A minibinder against a GIY-YIG domain-containing protein

The target is a GIY-YIG domain-containing protein, and the chain considered here may be a single domain of it. Its sequence is: MKDAQTHKVCFSGGFLRRGFWLYVWEVKPPRGRKLYYVGRTGDSSSTNAQSPFNRMGQHLGYAENSCMLRRHLRDKHHIDPASCRFRLVAFGPVLPEAKTKKQHTERRNVVAALEKALAEAVGARHEVMNVVRSRQPLDQKLFARVRRAFAAEFPEVGG

The binder is an 84-residue minibinder, which starts as: MTYDEAYDLAEEAIKKVQAKGEKVMVLIPSGKYVQVDDPQDVVDLGRNHPPDTLLTYVEIDGVLYINEETKRAVLNHAKVVWNQ

Here is the predicted structure of the unmutated complex.
């Protein structure tokens, strides 16, 4: 028990809502500049859209096929994730969980474009570890809302 | 190969399969099958899975077959996404 420590996490119940979310990870390693990872919920699987709570555990877990943030830090940046401080900022649901596959695909496409635009906005001033790709058209009005929400936590995103 | 080249080739391969009334199916490491209807599905797969862990099939009347052209196009697109 020499290494046992108390660790705390607090979050609102809204963090558990299912749907299409956007999120930004801010990672402070023990040395160097902060690193960022931009993501979304509601990918290509069934009409199941996850909460950011579920994605948080996946990104930093130990399942090699789902722990993408852990893998970026470990493999590409050579940083021990346990040595870092993490901040997750999530905005959503920007679209509700779909009832049909067709609705899911339509909403997934909207949010994929938002994610790309958000990653570009964050990447204008910061090192974003992942590359976000989409050919889907960007809903400019919806992105303005997304941009404002993230600018509250990352003022540089506001432009 | 560029992202745009890989995207276009994947789109072409997917559309050829769909024109026959068939489906593109990808087995991911969890054992789940993901139906691929457009190149954005491949982008999502390539951002979440190492390409060498993906197994691509064409489904014909409920039976899965390997189609090398389709497999290559999907794998290449996923690989470009993964390596970005």
């Amino acid at each position: 028990m020499k290494d046992a420590q108390t660790h705390k996490v607090c979050f609102s119940g809204g963090f558990l809502r299912r749907g299409f979310w956007l999120y930004v990870w801010e990672v402070k390693p023990p040395r160097g500049r902060k690193l960022y990872y931009v993501g979304r919920t509601g990918d290509s699987s069934s009409t199941n859209a996850q909460s950011p709570f579920n994605r948080m555990g996946q990104h930093l877990g130990y399942a090699e096929n789902s722990c993408m943030l852990r893998r970026h830090l470990r493999d590409k940046h050579h940083i021990d994730p346990a040595s870092c401080r993490f901040r997750l900022v999530a905005f959503g649901p920007v679209l509700p969980e779909a009832k049909t596959k067709k609705q899911h695909t339509e909403r997934r496409n909207v949010v994929a474009a938002l994610e790309k635009a958000l990653a570009e906005a964050v990447g204008a001033r910061h090192e974003v570890m992942n590359v976000v790709r989409s050919r889907q058209p960007l809903d400019q009005k919806l992105f303005a809302r997304v941009r404002r929400a993230f600018a509250a936590e990352f003022p540089e995103v506001g432009g | 190969m560029t992202y745009d080249e890989a995207y276009d080739l994947a789109e072409e391969a997917i559309k050829k399969v769909q024109a026959k009334g068939e489906k593109v199916m990808v087995l991911i490491p969890s054992g789940k099958y993901v139906q691929v209807d457009d190149p954005q599905d491949v982008v999502d797969l390539g951002r979440n899975h190492p390409p060498d862990t993906l197994l691509t099939y064409v489904e014909i009347d409920g039976v899965l077959y390997i189609n090398e052209e389709t497999k290559r196009a999907v794998l290449n697109h996923a690989k470009v996404v993964w390596n970005q």

The site on the target is rich in basic side chains. R40 lies on a strand, followed by a loop bearing D43, S44 and S45. Helices supply K101, R108 and the acidic E115, along with M68 and R71, while another loop presents the stretch from V131 to Q136. All structures and binding outcomes described here are computed, with no affinity measurement behind them. Each variant is made from the working design, the best one so far, and is compared with it.

Y7K, in the binder's first helix, is expected to give a much weaker binder than the starting design. The tyrosine rests against target R135, whereas the lysine variant cannot be placed on the target with confidence. An aromatic ring makes a good partner for the flat, charged end of an arginine. Lysine probably gives up that fit and adds repulsion between two positive groups.

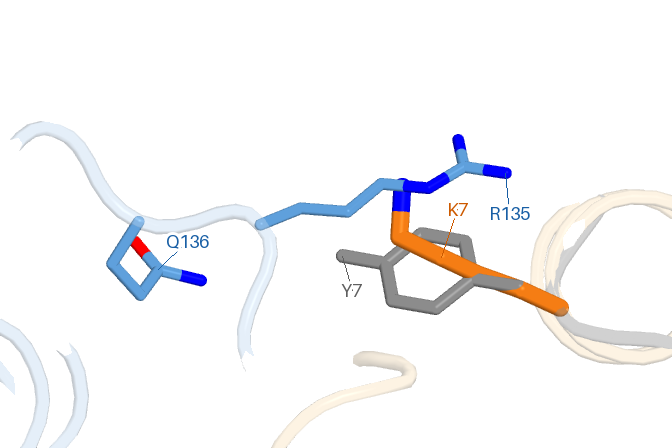
Y7K laid onto the earlier design's pose near target R135 and Q136, with the old side chain in gray, the new one in orange and target residues in blue. These views use one predicted model apiece and draw its polar contacts as dashes; only those that persist from model to model count as bonds in the text.

With D44Q, in the second helix, predicted affinity is far lower. The aspartate forms salt bridges with target R40 and R108 and lies against target D43 and S44; with glutamine, no reliable complex emerges. An amide can still form hydrogen bonds, but it cannot balance the charge of neighboring arginines, which is the likely cost.

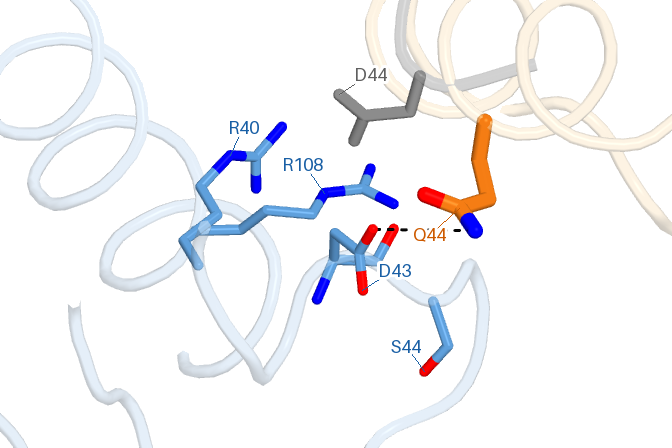
D44Q among target R40, D43, S44 and R108.

K32L, on the second strand, is predicted to be harmless but brings no clear gain. Neither lysine nor leucine keeps up a contact with the target, so even the removal of a positive charge seems to matter little at this spot. The substitution is not carried forward.

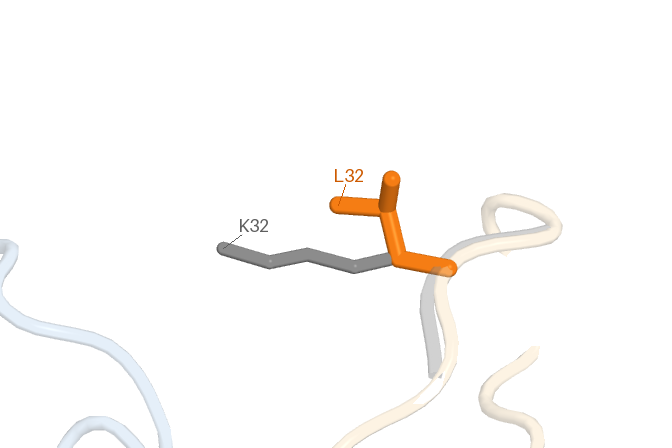
K32L, with the old binder laid onto the new pose and no target residue near enough to draw.

D4Y, in the first helix, leaves predicted affinity about the same. The aspartate holds target R135 through a salt bridge and a backbone hydrogen bond. Tyrosine instead leans against target R133 and R135, and elsewhere binder D44 and R47 gain close contact with target R108 and R40, respectively. Surface contact appears to make up for the lost polar bonds without surpassing them. The working design keeps D4.

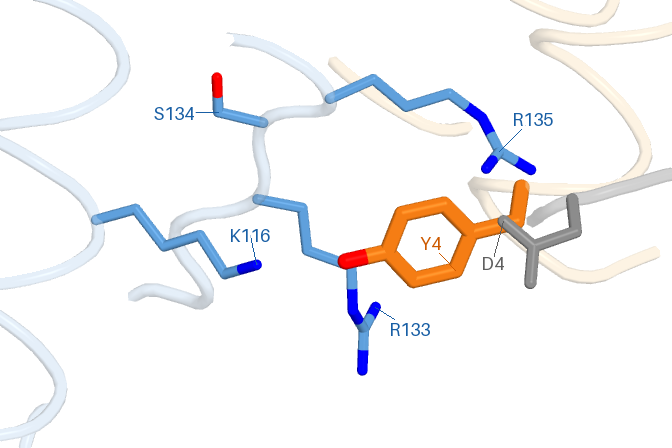
D4Y beside target K116, R133, S134 and R135.

The Q40L variant, altered in the second helix, is inferior by the score. Binder Q40 lies against target R108, and once it becomes leucine the binding arrangement is uncertain. The two side chains are of similar size, which suggests that a purely hydrocarbon group is poorly suited to this charged, polar patch.

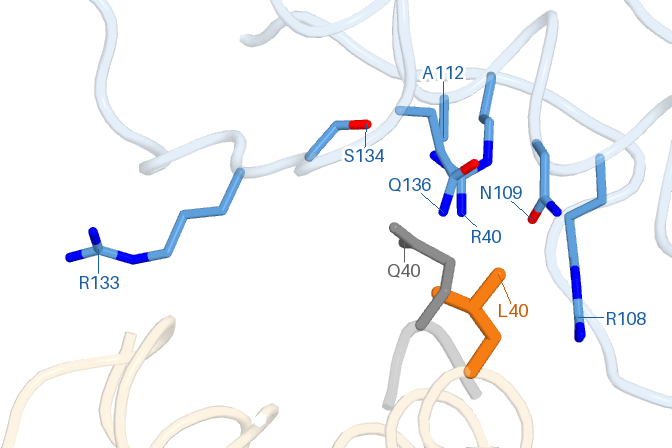
Q40L surrounded by target residues including R40, R108, N109 and Q136.

Q84M, at the binder's C-terminus, is predicted to be helpful. Glutamine touches target V131 and R133 and forms a hydrogen bond with the latter. Methionine still touches both, but the hydrogen bond now joins its backbone to that of V131. A flexible, nonpolar side chain plausibly suits the valine and the hydrocarbon stem of the arginine, and may let the two main chains settle together. M84 becomes part of the working design.

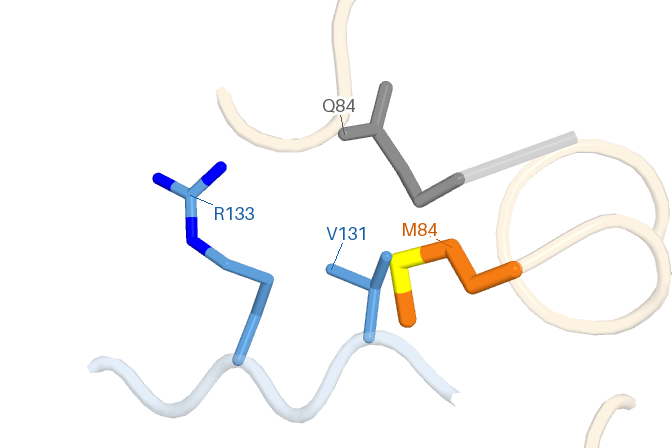
Q84M next to target V131 and R133.

D44Q, now made in the presence of M84, is expected to yield a weaker binder. This time the modelled complex shows what changes: glutamine stays against target D43 and S44, but the salt bridges to target R40 and R108 are gone. Binder V34, Q35 and Q40 also lose contacts with target S45, K101 and R108, respectively. New hydrogen bonds, from binder Y7 to target Q136 and from binder Q40 to target R40, apparently do not compensate. Filling the space seems insufficient without the charge, and D44 stays.

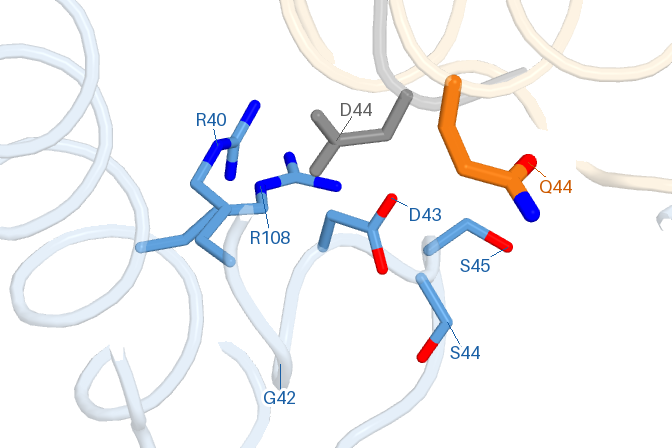
D44Q in the M84 design, with target R40, R108 and the loop from G42 to S45.

R47E, in the second helix, is predicted to be very harmful. The arginine sits close to the like charge of target R40, but it also forms salt bridges with target D43 and E115. The glutamate variant finds no dependable position on the target. Charge reversal presumably turns both attractions into repulsions, outweighing any relief near R40. A site that is basic overall can still contain an acidic patch that calls for a positive partner.

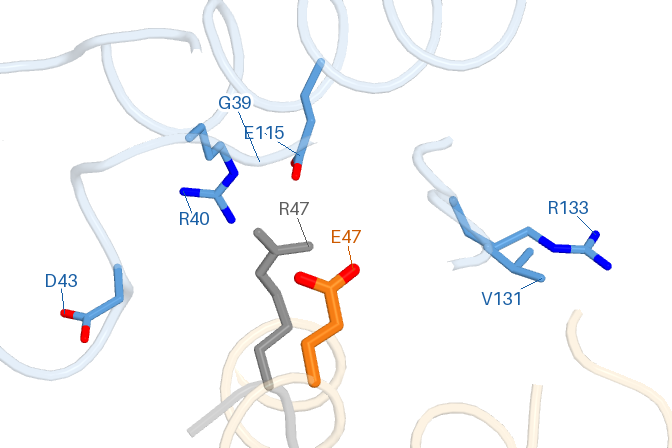
R47E amid target residues including R40, D43 and E115.

Predicted affinity is lower with D37W, in the loop before the second helix. A salt bridge to target K101 gives way to simple contact between the indole ring and the lysine. The backbone hydrogen bond from binder Q35 to that lysine disappears, and binder D44 loses both its contact with target S44 and its salt bridge to target R108. The bulky ring may therefore disturb its neighbors as well as removing a charge pair. The aspartate is retained.

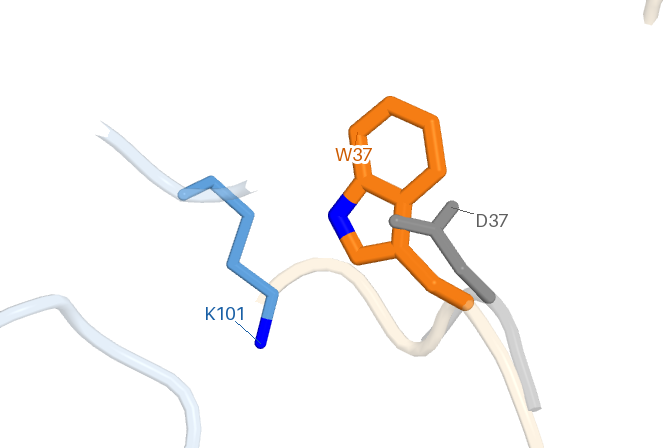
D37W beside target K101.

Y3W, in the first helix, is expected to make a stronger binder. Tyrosine meets only R133 of the target, while tryptophan extends along R133, S134 and R135. The larger ring system probably covers this loop more fully, enough to outweigh the loss of a salt bridge between binder D41 and target K101 and of contact between binder D44 and target S44. Here tryptophan enlarges an existing aromatic contact, whereas at binder position 37 it replaces a charged one. The working design now carries Y3W+Q84M.

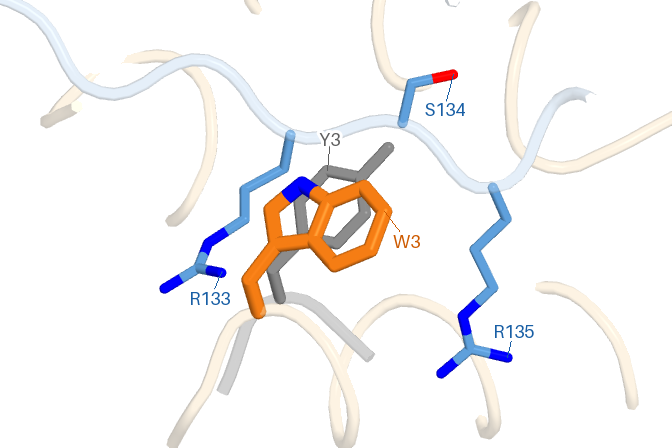
Y3W alongside target R133, S134 and R135.

R47G is far inferior by the score. Without the side chain, the salt bridges to target D43 and E115 vanish, and glycine only grazes target M68. Binder N48 loses its hydrogen bond to the backbone of target D43, and binder W82 parts from target N65, although binder D41 and D44 pick up contacts with target S44. Glycine may also loosen the helix. Taken with R47E, the result suggests that the arginine's pairing with the acidic patch is worth its closeness to target R40.

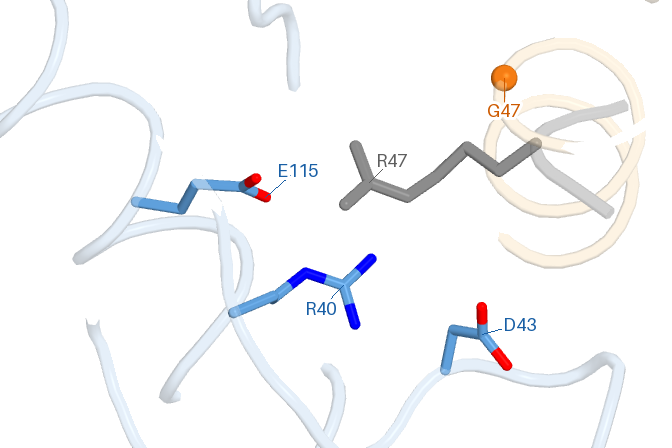
R47G near target R40, D43 and E115.

D44G lowers predicted affinity sharply. In the working design the aspartate bridges target R40 and R108 and touches target D43; the glycine variant gives no trustworthy bound structure. Added flexibility in the helix may contribute, but what glycine and glutamine have in common at this position is the missing negative charge.

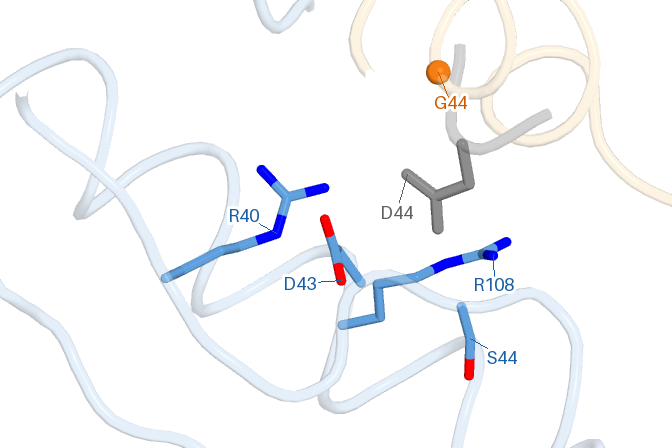
D44G with target R40, D43, S44 and R108.

The L45P variant, also in the second helix, is expected to be a much weaker binder. Leucine makes only glancing contact with target S45, yet with proline the binder's placement becomes unreliable. So slight a contact does not explain the result. Proline lacks the backbone amide hydrogen that a helix uses, and it probably distorts the segment that presents binder D44 and R47.

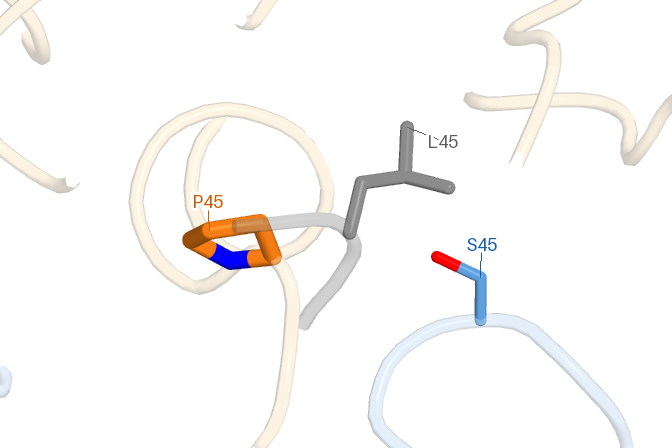
L45P beside target S45.

With Q40D, predicted affinity is much higher. Where glutamine simply rests against target R108, aspartate makes a backbone hydrogen bond to that arginine and a further hydrogen bond to target Q136. The shorter side chain may allow a closer polar fit, and its negative charge should suit the nearby arginines, although no salt bridge from it is seen. This reading also agrees with the poorer showing of leucine here. D40 joins the working design.

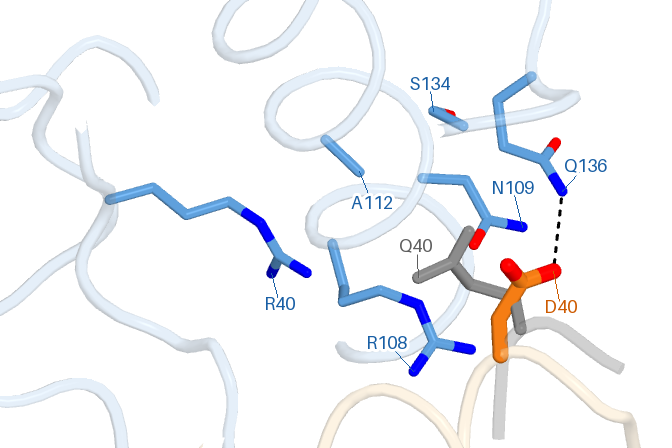
Q40D among target residues including R40, R108, S134 and Q136.

D40W is predicted to be severely harmful. It replaces the residue that is hydrogen-bonded to target R108 and Q136, and no convincing complex is obtained. The indole is probably too large and too nonpolar for a position where leucine also fares poorly, so the aspartate remains.

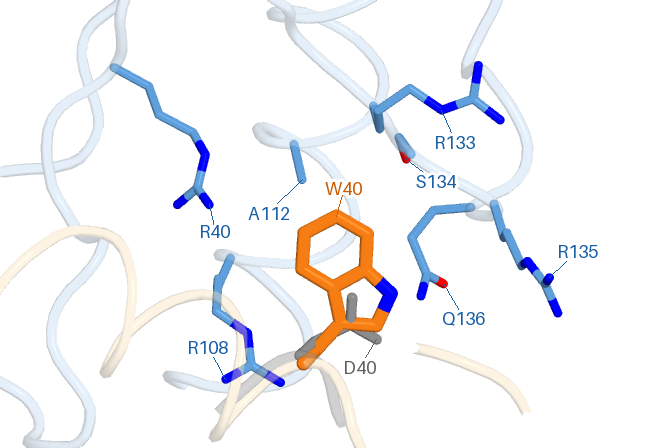
D40W with target R40, R108, A112 and the loop from R133 to Q136.

The best design overall is Y3W+Q40D+Q84M. It is expected to be a much stronger binder than the starting design, and its interface is predicted with confidence. Its sequence is: MTWDEAYDLAEEAIKKVQAKGEKVMVLIPSGKYVQVDDPDDVVDLGRNHPPDTLLTYVEIDGVLYINEETKRAVLNHAKVVWNM

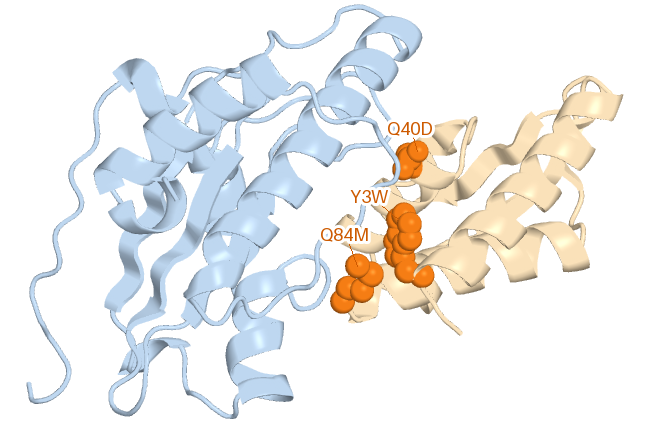
The whole final complex, with the target in pale blue, the binder in pale orange and the side chains that differ from the start as orange spheres.

Against this target, the predictions favor an intact second helix that, with the loop before it, presents acidic side chains to target R40, K101 and R108. Aspartate is preferred at binder positions 44 and 37, where it forms salt bridges, and at 40, where the residue forms hydrogen bonds. Binder D38 and D41 add to this network, though neither is tested by substitution. Position 47 calls for the opposite charge, an arginine that reaches target D43 and E115.

Along the target loop from V131 to Q136, the predictions favor broad side-chain contact: tryptophan at binder position 3, tyrosine at 7 and methionine at 84. Binder D4 and D8 pair with the loop's arginines, with tyrosine serving about equally at 4, and the untested binder W82 lies against target N65, M68 and R71. Binder position 32 accepts either lysine or leucine. The changes to avoid in the binder are lysine at 7, loss of the charge at 37, 44 or 47, large nonpolar side chains at 40, and glycine or proline in this stretch of the second helix.